Interviewer: The target is a bacterial MaoC-like domain-containing protein.

Target sequence: MTAPSVHEEPKATGTPEYVYAEDLMPDQAWDLGSHRLTEEEIVSFARQWDPHFFHIDPERAAAEGHFGGLIASGLQTLGVYQRLWAEQLSGHLRLIAGAGLDDVRFRRPVRPGDRLTGRSAVTSVDLEPARRRGRVGLRGALRNQHGEPVLGLASSVYVEMRVA

Starting minibinder sequence: MAFSRRSKEFIMELARDEAAELRKNPGDPKILEDLKDFAISVARSELDPDDIREILEYLRRELAGNPEFRRFMRDVFGIDA

Folding the sequences together gives this model.
């Protein structure tokens, strides 16, 4: 039984169905779009997941924090990258799972109002036919509105191979 | 899904960022280790070999003033001065 997605039309000729591991090559890269990170988002995330005062309390961060003001959690910054990656690729890539994150580097603080722009590139594709999947190596980054690097990382994902 | 740029161009931008970070902080061992890891990942990638050489040559040239990085490039990649 095939359950059609409410977001996909039965237009086999007008839109590529999905991208599989065999369709990816190390010469491919994406612009991932941007996200503006607000103070409200920063505080809300940090209260739940990374409750250091310099992520929660703007006045104390300014007075006592090493960064001279409120900054986003590094974990939230990584989350912005992942959100942009997922939004760009959701519905297109036959993603199985994340395989790993490596070399995560927080280059600059992220402050309320910063606009973070993402890019991702394929750096390797290792097809595993016996498991009907490929392991895809990726390099990713975020830059702020001034073009300054904010985040760099290497990652990998498993993507389906075509069945026939 | 639309590809907007080639990986080589993006990876070269990252190489420029890495070089800039080390130049700003030449004695920071973490920045040096991050740069070494970046160079190794480029060399192990499946990018076009000419593109890999171009990226690594850029790093060698831009960071020739850092003796530890110069030694690393020679010892790991066999890349001369």

Designer: All structures and effects of edits here are inferred from computer predictions, not measured.

Interviewer: Does the first candidate, Asp17→Asn + Asp34→Leu + Leu47→Ala, sacrifice binding strength?

Designer: Yes, predicted strength drops. The edits remove a negative charge from each of the binder's first two helices and shorten a loop residue. Neither design docks convincingly, so contacts cannot explain the result. The starting design remains our template, the best so far.

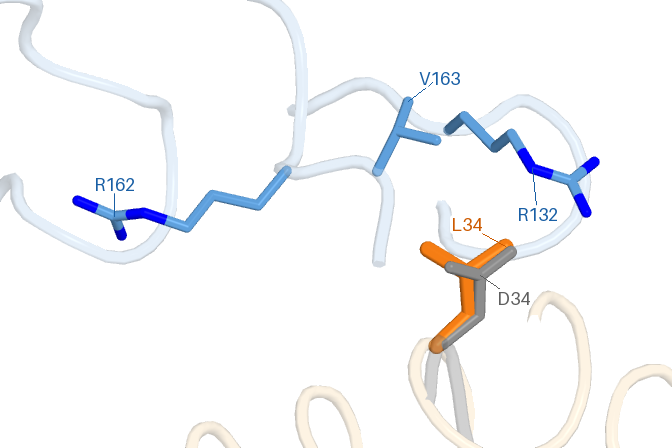
Asp34→Leu near target Arg132, Arg162 and Val163, with the old binder laid onto the new pose; old side chains are gray, new ones orange and target residues blue. Dashes in these pictures mark polar contacts in a single prediction; the text follows the consensus of the predictions, so the two can differ.

Interviewer: Is Arg5→Tyr deleterious to binding?

Designer: No, it is predicted to be advantageous, and becomes the template. A credible pose appears, with this loop residue pairing its backbone with the target's Ala29. The tyrosine rests against target Ala29 and Arg119 and hydrogen-bonds to Asp31 and Arg119. A neutral ring probably suits Arg119 better than another positive charge did.

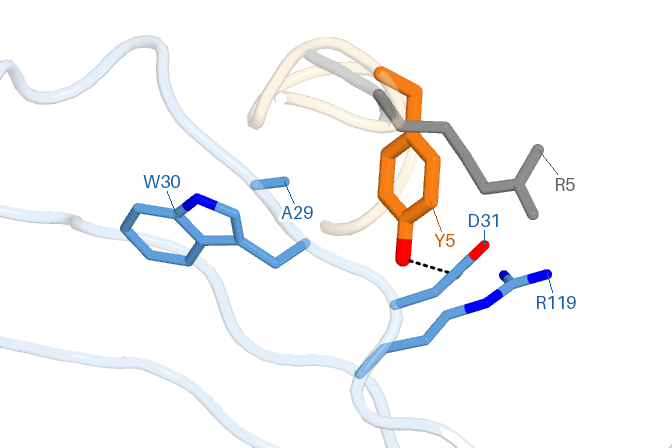
Arg5→Tyr with target Ala29, Trp30, Asp31 and Arg119.

Interviewer: Does Ser4→Pro + Phe10→His + Glu18→Pro reduce the binder's hold?

Designer: Yes, the predicted hold is greatly reduced, with no reliable pose left. Ser4 made backbone hydrogen bonds to the target's Ala29 and Asp31, Phe10 lay across its strands around Ala121 and Ala141, and Glu18 paired with its Arg107. Proline cannot donate a backbone hydrogen bond and disrupts helices, but no single edit can be blamed.

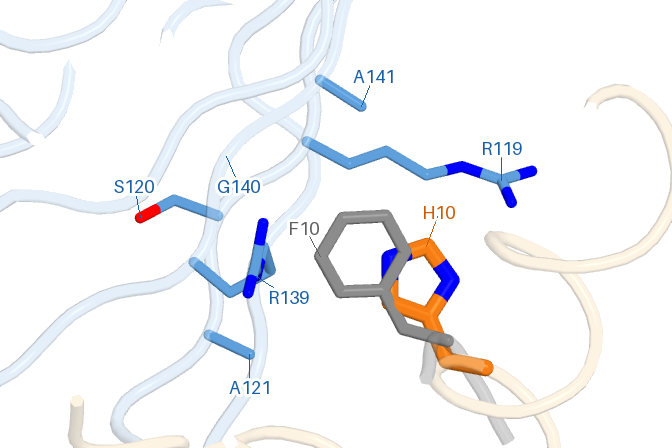
Phe10→His, laid onto the earlier pose, with target Arg119 to Ala121 and Arg139 to Ala141.

Interviewer: Would a Ser4→Glu + Lys24→Leu + Asp34→Glu variant lose grip?

Designer: Yes, its modelled grip loosens and its placement becomes uncertain. Removing Lys24 should ease repulsion from the target's Arg108. However, Glu4 brings a negative charge near target Asp31, and Glu34 lengthens a side chain already paired with target Arg105. Either might outweigh that relief.

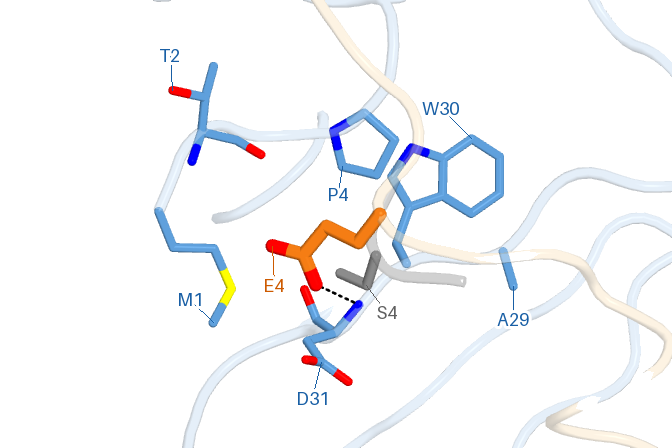
Ser4→Glu with target residues including Ala29, Trp30 and Asp31.

Interviewer: How does Asp37→Arg look for binding?

Designer: Promising: predicted binding improves, and this becomes the template. On the second helix, Asp37 paired with the target's Arg105 but sat near its like-charged Asp103. Arginine turns that repulsion into a salt bridge. The binder's Glu18 picks up Arg105, although its Glu21 loses a bridge to target Arg108.

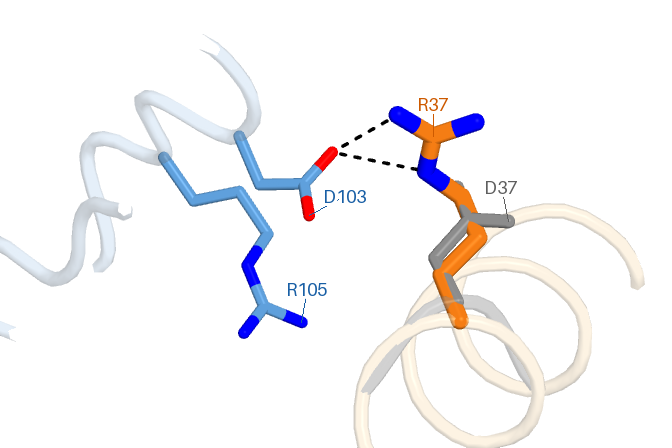
Asp37→Arg with target Asp103 and Arg105.

Interviewer: Would Ser41→Thr strengthen the grip?

Designer: No, the predicted grip is far weaker, and there is no longer a trustworthy pose. Ser41, on the second helix, hydrogen-bonded to the target's Arg139. Threonine keeps the hydroxyl, but its extra methyl may prevent the same approach.

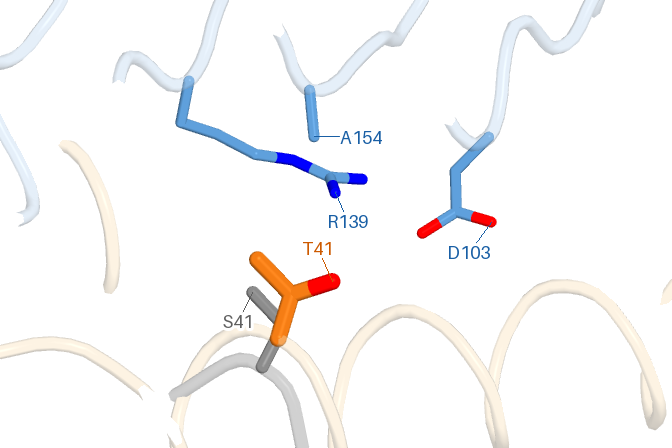
Ser41→Thr with target Asp103, Arg139 and Ala154.

Interviewer: Does Glu21→Asp sacrifice strength?

Designer: No, computed strength improves, so the template takes this edit. Glu21, on the first helix, only grazed the target's Arg107 and Arg108. Aspartate forms a salt bridge with Arg107, suggesting that the shorter side chain places the same charge better.

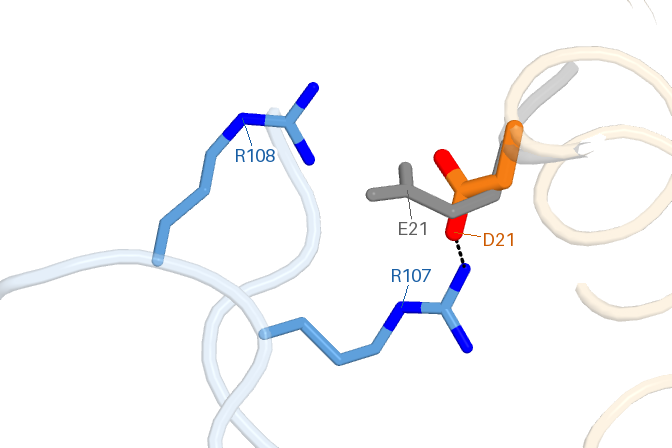
Glu21→Asp with target Arg107 and Arg108.

Interviewer: Is Leu47→Arg deleterious?

Designer: No, the prediction is favorable, and the edit is carried forward. In the loop after the second helix, leucine leaned on the target's Pro26, whereas arginine just brushes Pro26, Val122 and Thr123. Elsewhere, binder Met1 gains a hydrogen bond to target His92 and Ser4 settles against target Gln28, while Tyr5 and Phe10 lose some packing. The arginine's own contacts don't explain the gain.

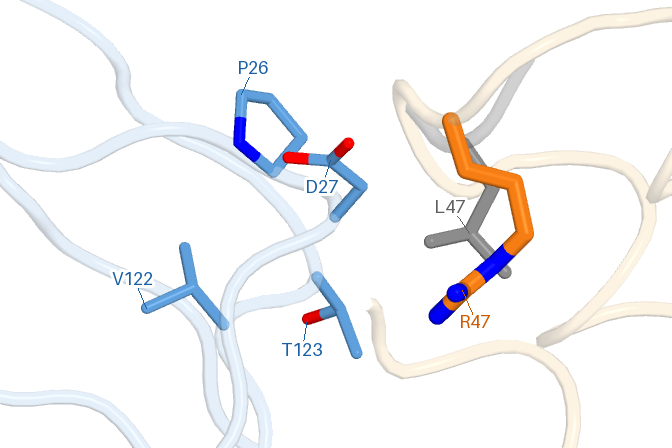
Leu47→Arg with target Pro26, Asp27, Val122 and Thr123.

Interviewer: Does Phe10→His alone reduce the hold?

Designer: Yes, sharply, in the prediction, and the binder has no dependable pose. From the first helix, phenylalanine covered the target's Arg119, Ser120, Ala121 and Ala141. Those small alanines leave a shallow, nonpolar surface that a smaller, more polar histidine probably covers poorly.

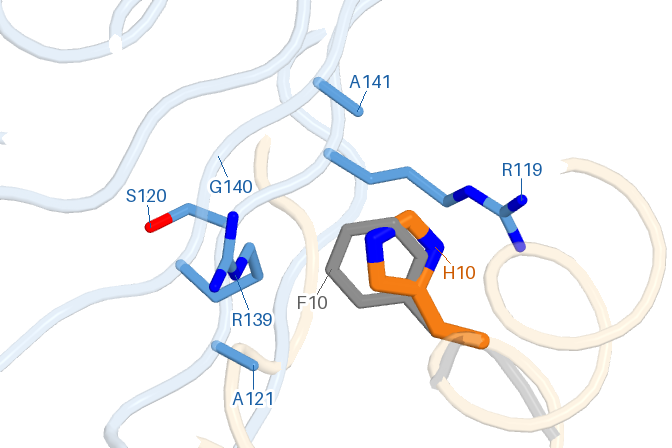
Phe10→His, laid onto the earlier pose, with target Arg119 to Ala121 and Arg139 to Ala141.

Interviewer: Would a Ser7→Phe variant lose grip?

Designer: Yes, its predicted grip loosens drastically, and it no longer docks convincingly. Ser7, at the start of the first helix, hydrogen-bonded to the backbone of the target's Asp27. Phenylalanine has no hydroxyl and is probably too bulky where the backbones come so close.

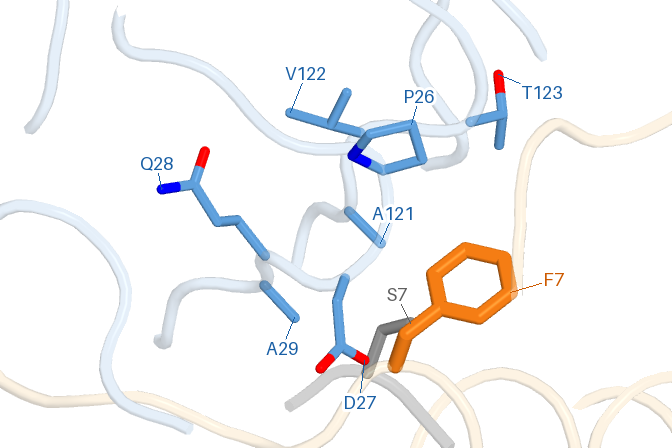
Ser7→Phe with target Pro26 to Ala29 and Ala121 to Thr123.

Interviewer: How does Ser41→Thr look on the current template?

Designer: Poor; predicted binding again deteriorates badly. A pose survives this time, but threonine makes only glancing contact with the target's Arg139, losing serine's hydrogen bond. The binder's Phe38 now lies against that arginine, apparently without compensating.

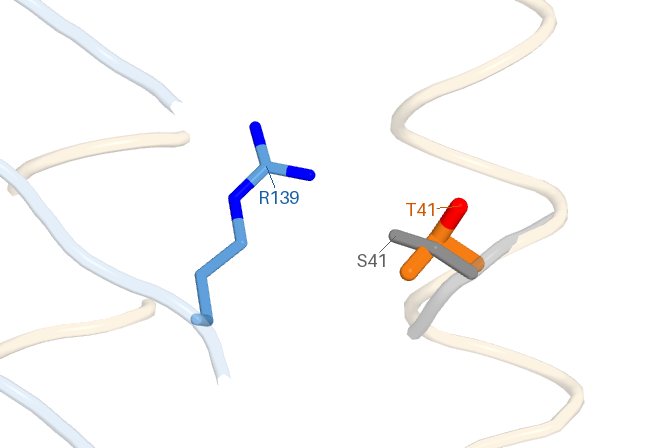
Ser41→Thr with target Arg139.

Interviewer: Would Phe3→Gln strengthen the grip?

Designer: No, predicted binding stays roughly where it was, and so does the template. Both side chains in this loop merely skim the target's Ala29 and Trp30, which may explain the tolerance. New contacts elsewhere, including binder Arg47 pairing with target Asp27, bring no clear benefit.

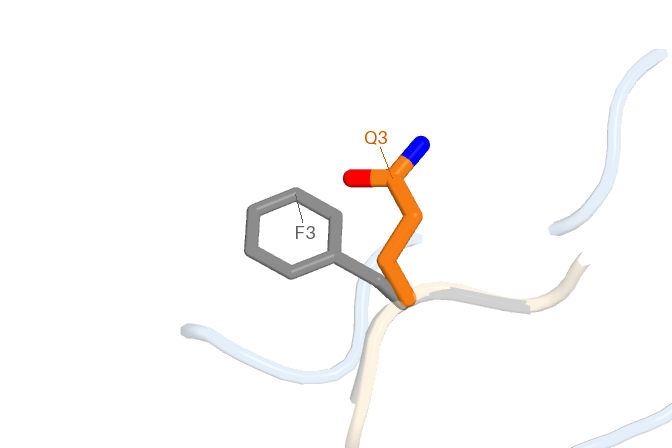
Phe3→Gln, with no target residue close enough to be drawn.

Interviewer: Does Glu18→Trp sacrifice strength?

Designer: Yes, a great deal of predicted strength is lost. From the first helix, Glu18 bridged the target's Arg105 and Arg107. Tryptophan gives up that charge pairing and hardly reaches Arg107, so in this setting it seems to offer little in return.

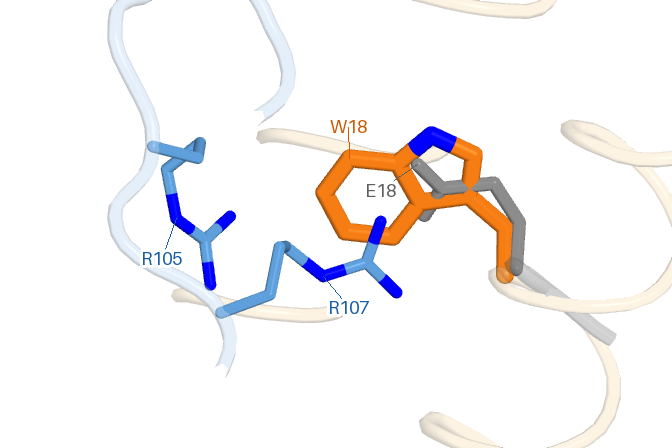
Glu18→Trp with target Arg105 and Arg107.

Interviewer: Is Phe3→Gln + Glu18→Trp + Asp34→Ser deleterious?

Designer: No, it is predicted to be advantageous, and all three edits enter the template. Trp18 now lies against the target's Asp103 and Arg105. Ser34 trades aspartate's bridge to Arg105 for a hydrogen bond to Asp103, while Gln3 stays peripheral. Binder Ile31 and Asp21 gain packing on target Arg105 and Arg107, respectively, though Glu46 loses contacts around target Thr123.

Interviewer: How does that square with Glu18→Trp alone?

Designer: The smaller, neutral serine may let the ring settle. But Asp34→Ser has no candidate of its own, so the credit belongs to the combination.

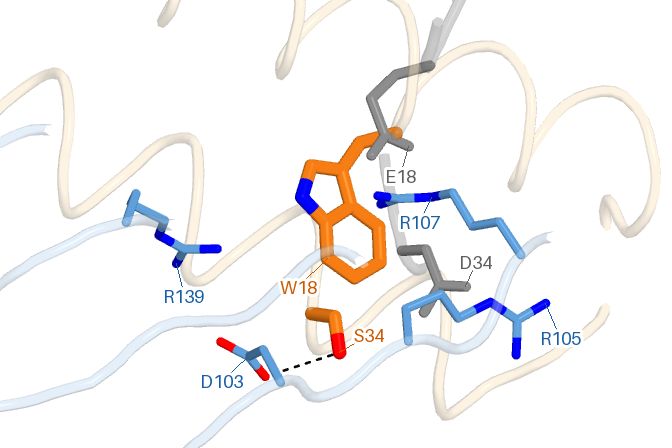
Glu18→Trp + Asp34→Ser with target Asp103, Arg105, Arg107 and Arg139.

Interviewer: Does Ser7→Phe reduce the hold on this template?

Designer: Yes, the modelled hold is again much weaker, without a credible pose. Serine nestled against the target's Asp27 and Ala29 while bonding to the Asp27 backbone. The repeated result suggests there is no room for a ring.

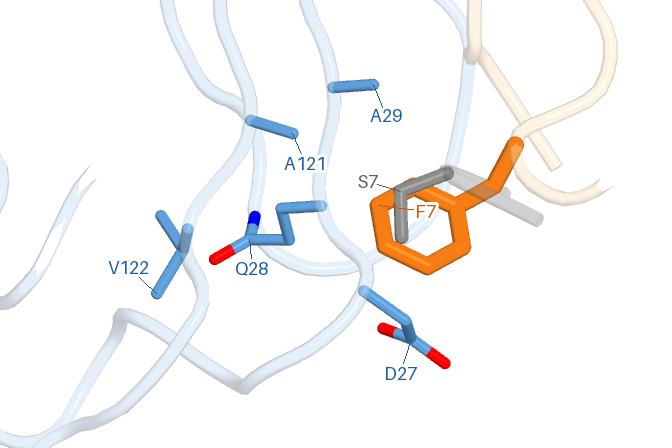
Ser7→Phe with target Asp27, Gln28, Ala29, Ala121 and Val122.

Interviewer: Would an Arg6→Leu variant lose grip?

Designer: Yes, its expected grip loosens greatly, and its position becomes uncertain. Arg6, just before the first helix, lay against the target's Asp27 and formed a salt bridge with it. Leucine cannot pair with that charge, which probably helps anchor the loop.

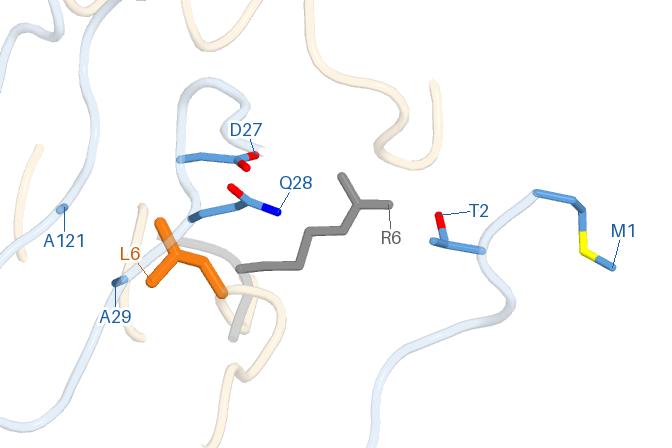
Arg6→Leu with target residues including Asp27, Gln28 and Ala29.

Interviewer: How does Ala2→Leu + Gln3→His + Arg37→Leu look?

Designer: Poor; predicted binding deteriorates steeply. Leu2 packs against the target's Trp30, Leu89 and His92, in place of alanine's backbone hydrogen bond to Trp30, and binder Met1 loses its bond to His92. His3 remains peripheral, while Leu37 gives up the salt bridge with target Asp103. The lost polar contacts may outweigh the added packing, but the edits cannot be separated.

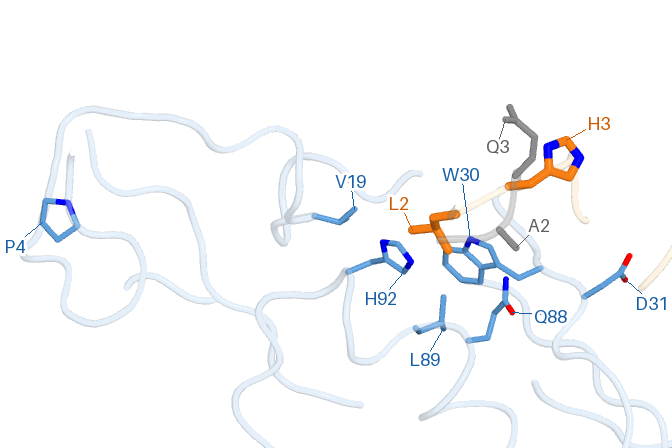
Ala2→Leu + Gln3→His with target residues including Trp30, Leu89 and His92.

Interviewer: Which design comes out best overall?

Designer: The one carrying Phe3→Gln + Arg5→Tyr + Glu18→Trp + Glu21→Asp + Asp34→Ser + Asp37→Arg + Leu47→Arg. It has a confidently modelled interface and is predicted to bind far better than the start.

Final sequence: MAQSYRSKEFIMELARDWAADLRKNPGDPKILESLKRFAISVARSERDPDDIREILEYLRRELAGNPEFRRFMRDVFGIDA

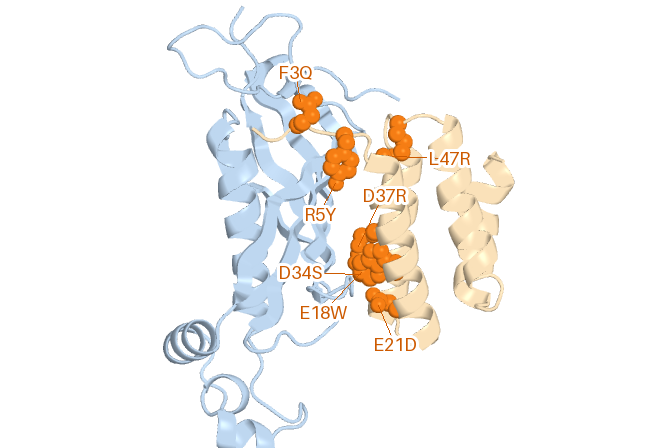
The final complex, with the target pale blue, the binder pale orange and side chains that differ from the start as orange spheres.

Interviewer: What does this target want from a binder?

Designer: The predictions favor an opening segment that follows the target's backbone from Asp27 to Asp31. That means tyrosine at binder position 5, a positive arginine at 6 and a small serine at 7, with Met1 against target Trp30, Leu89 and His92. Next comes a nonpolar ring at 10, over target Ala121 and Ala141.

Along the first helix, they favor acids facing the target's arginines: Glu13 with Arg119 and Arg143, Asp17 with Arg143, and Asp21 with Arg105 and Arg107. Target Asp103 suits arginine at binder position 37, together with Trp18 and Ser34. Position 41 prefers serine to threonine, while position 3 seems tolerant.

They argue against bulk at 7, histidine at 10, losing the charge at 6, an acid at 37, and tryptophan at 18 without its accompanying edits.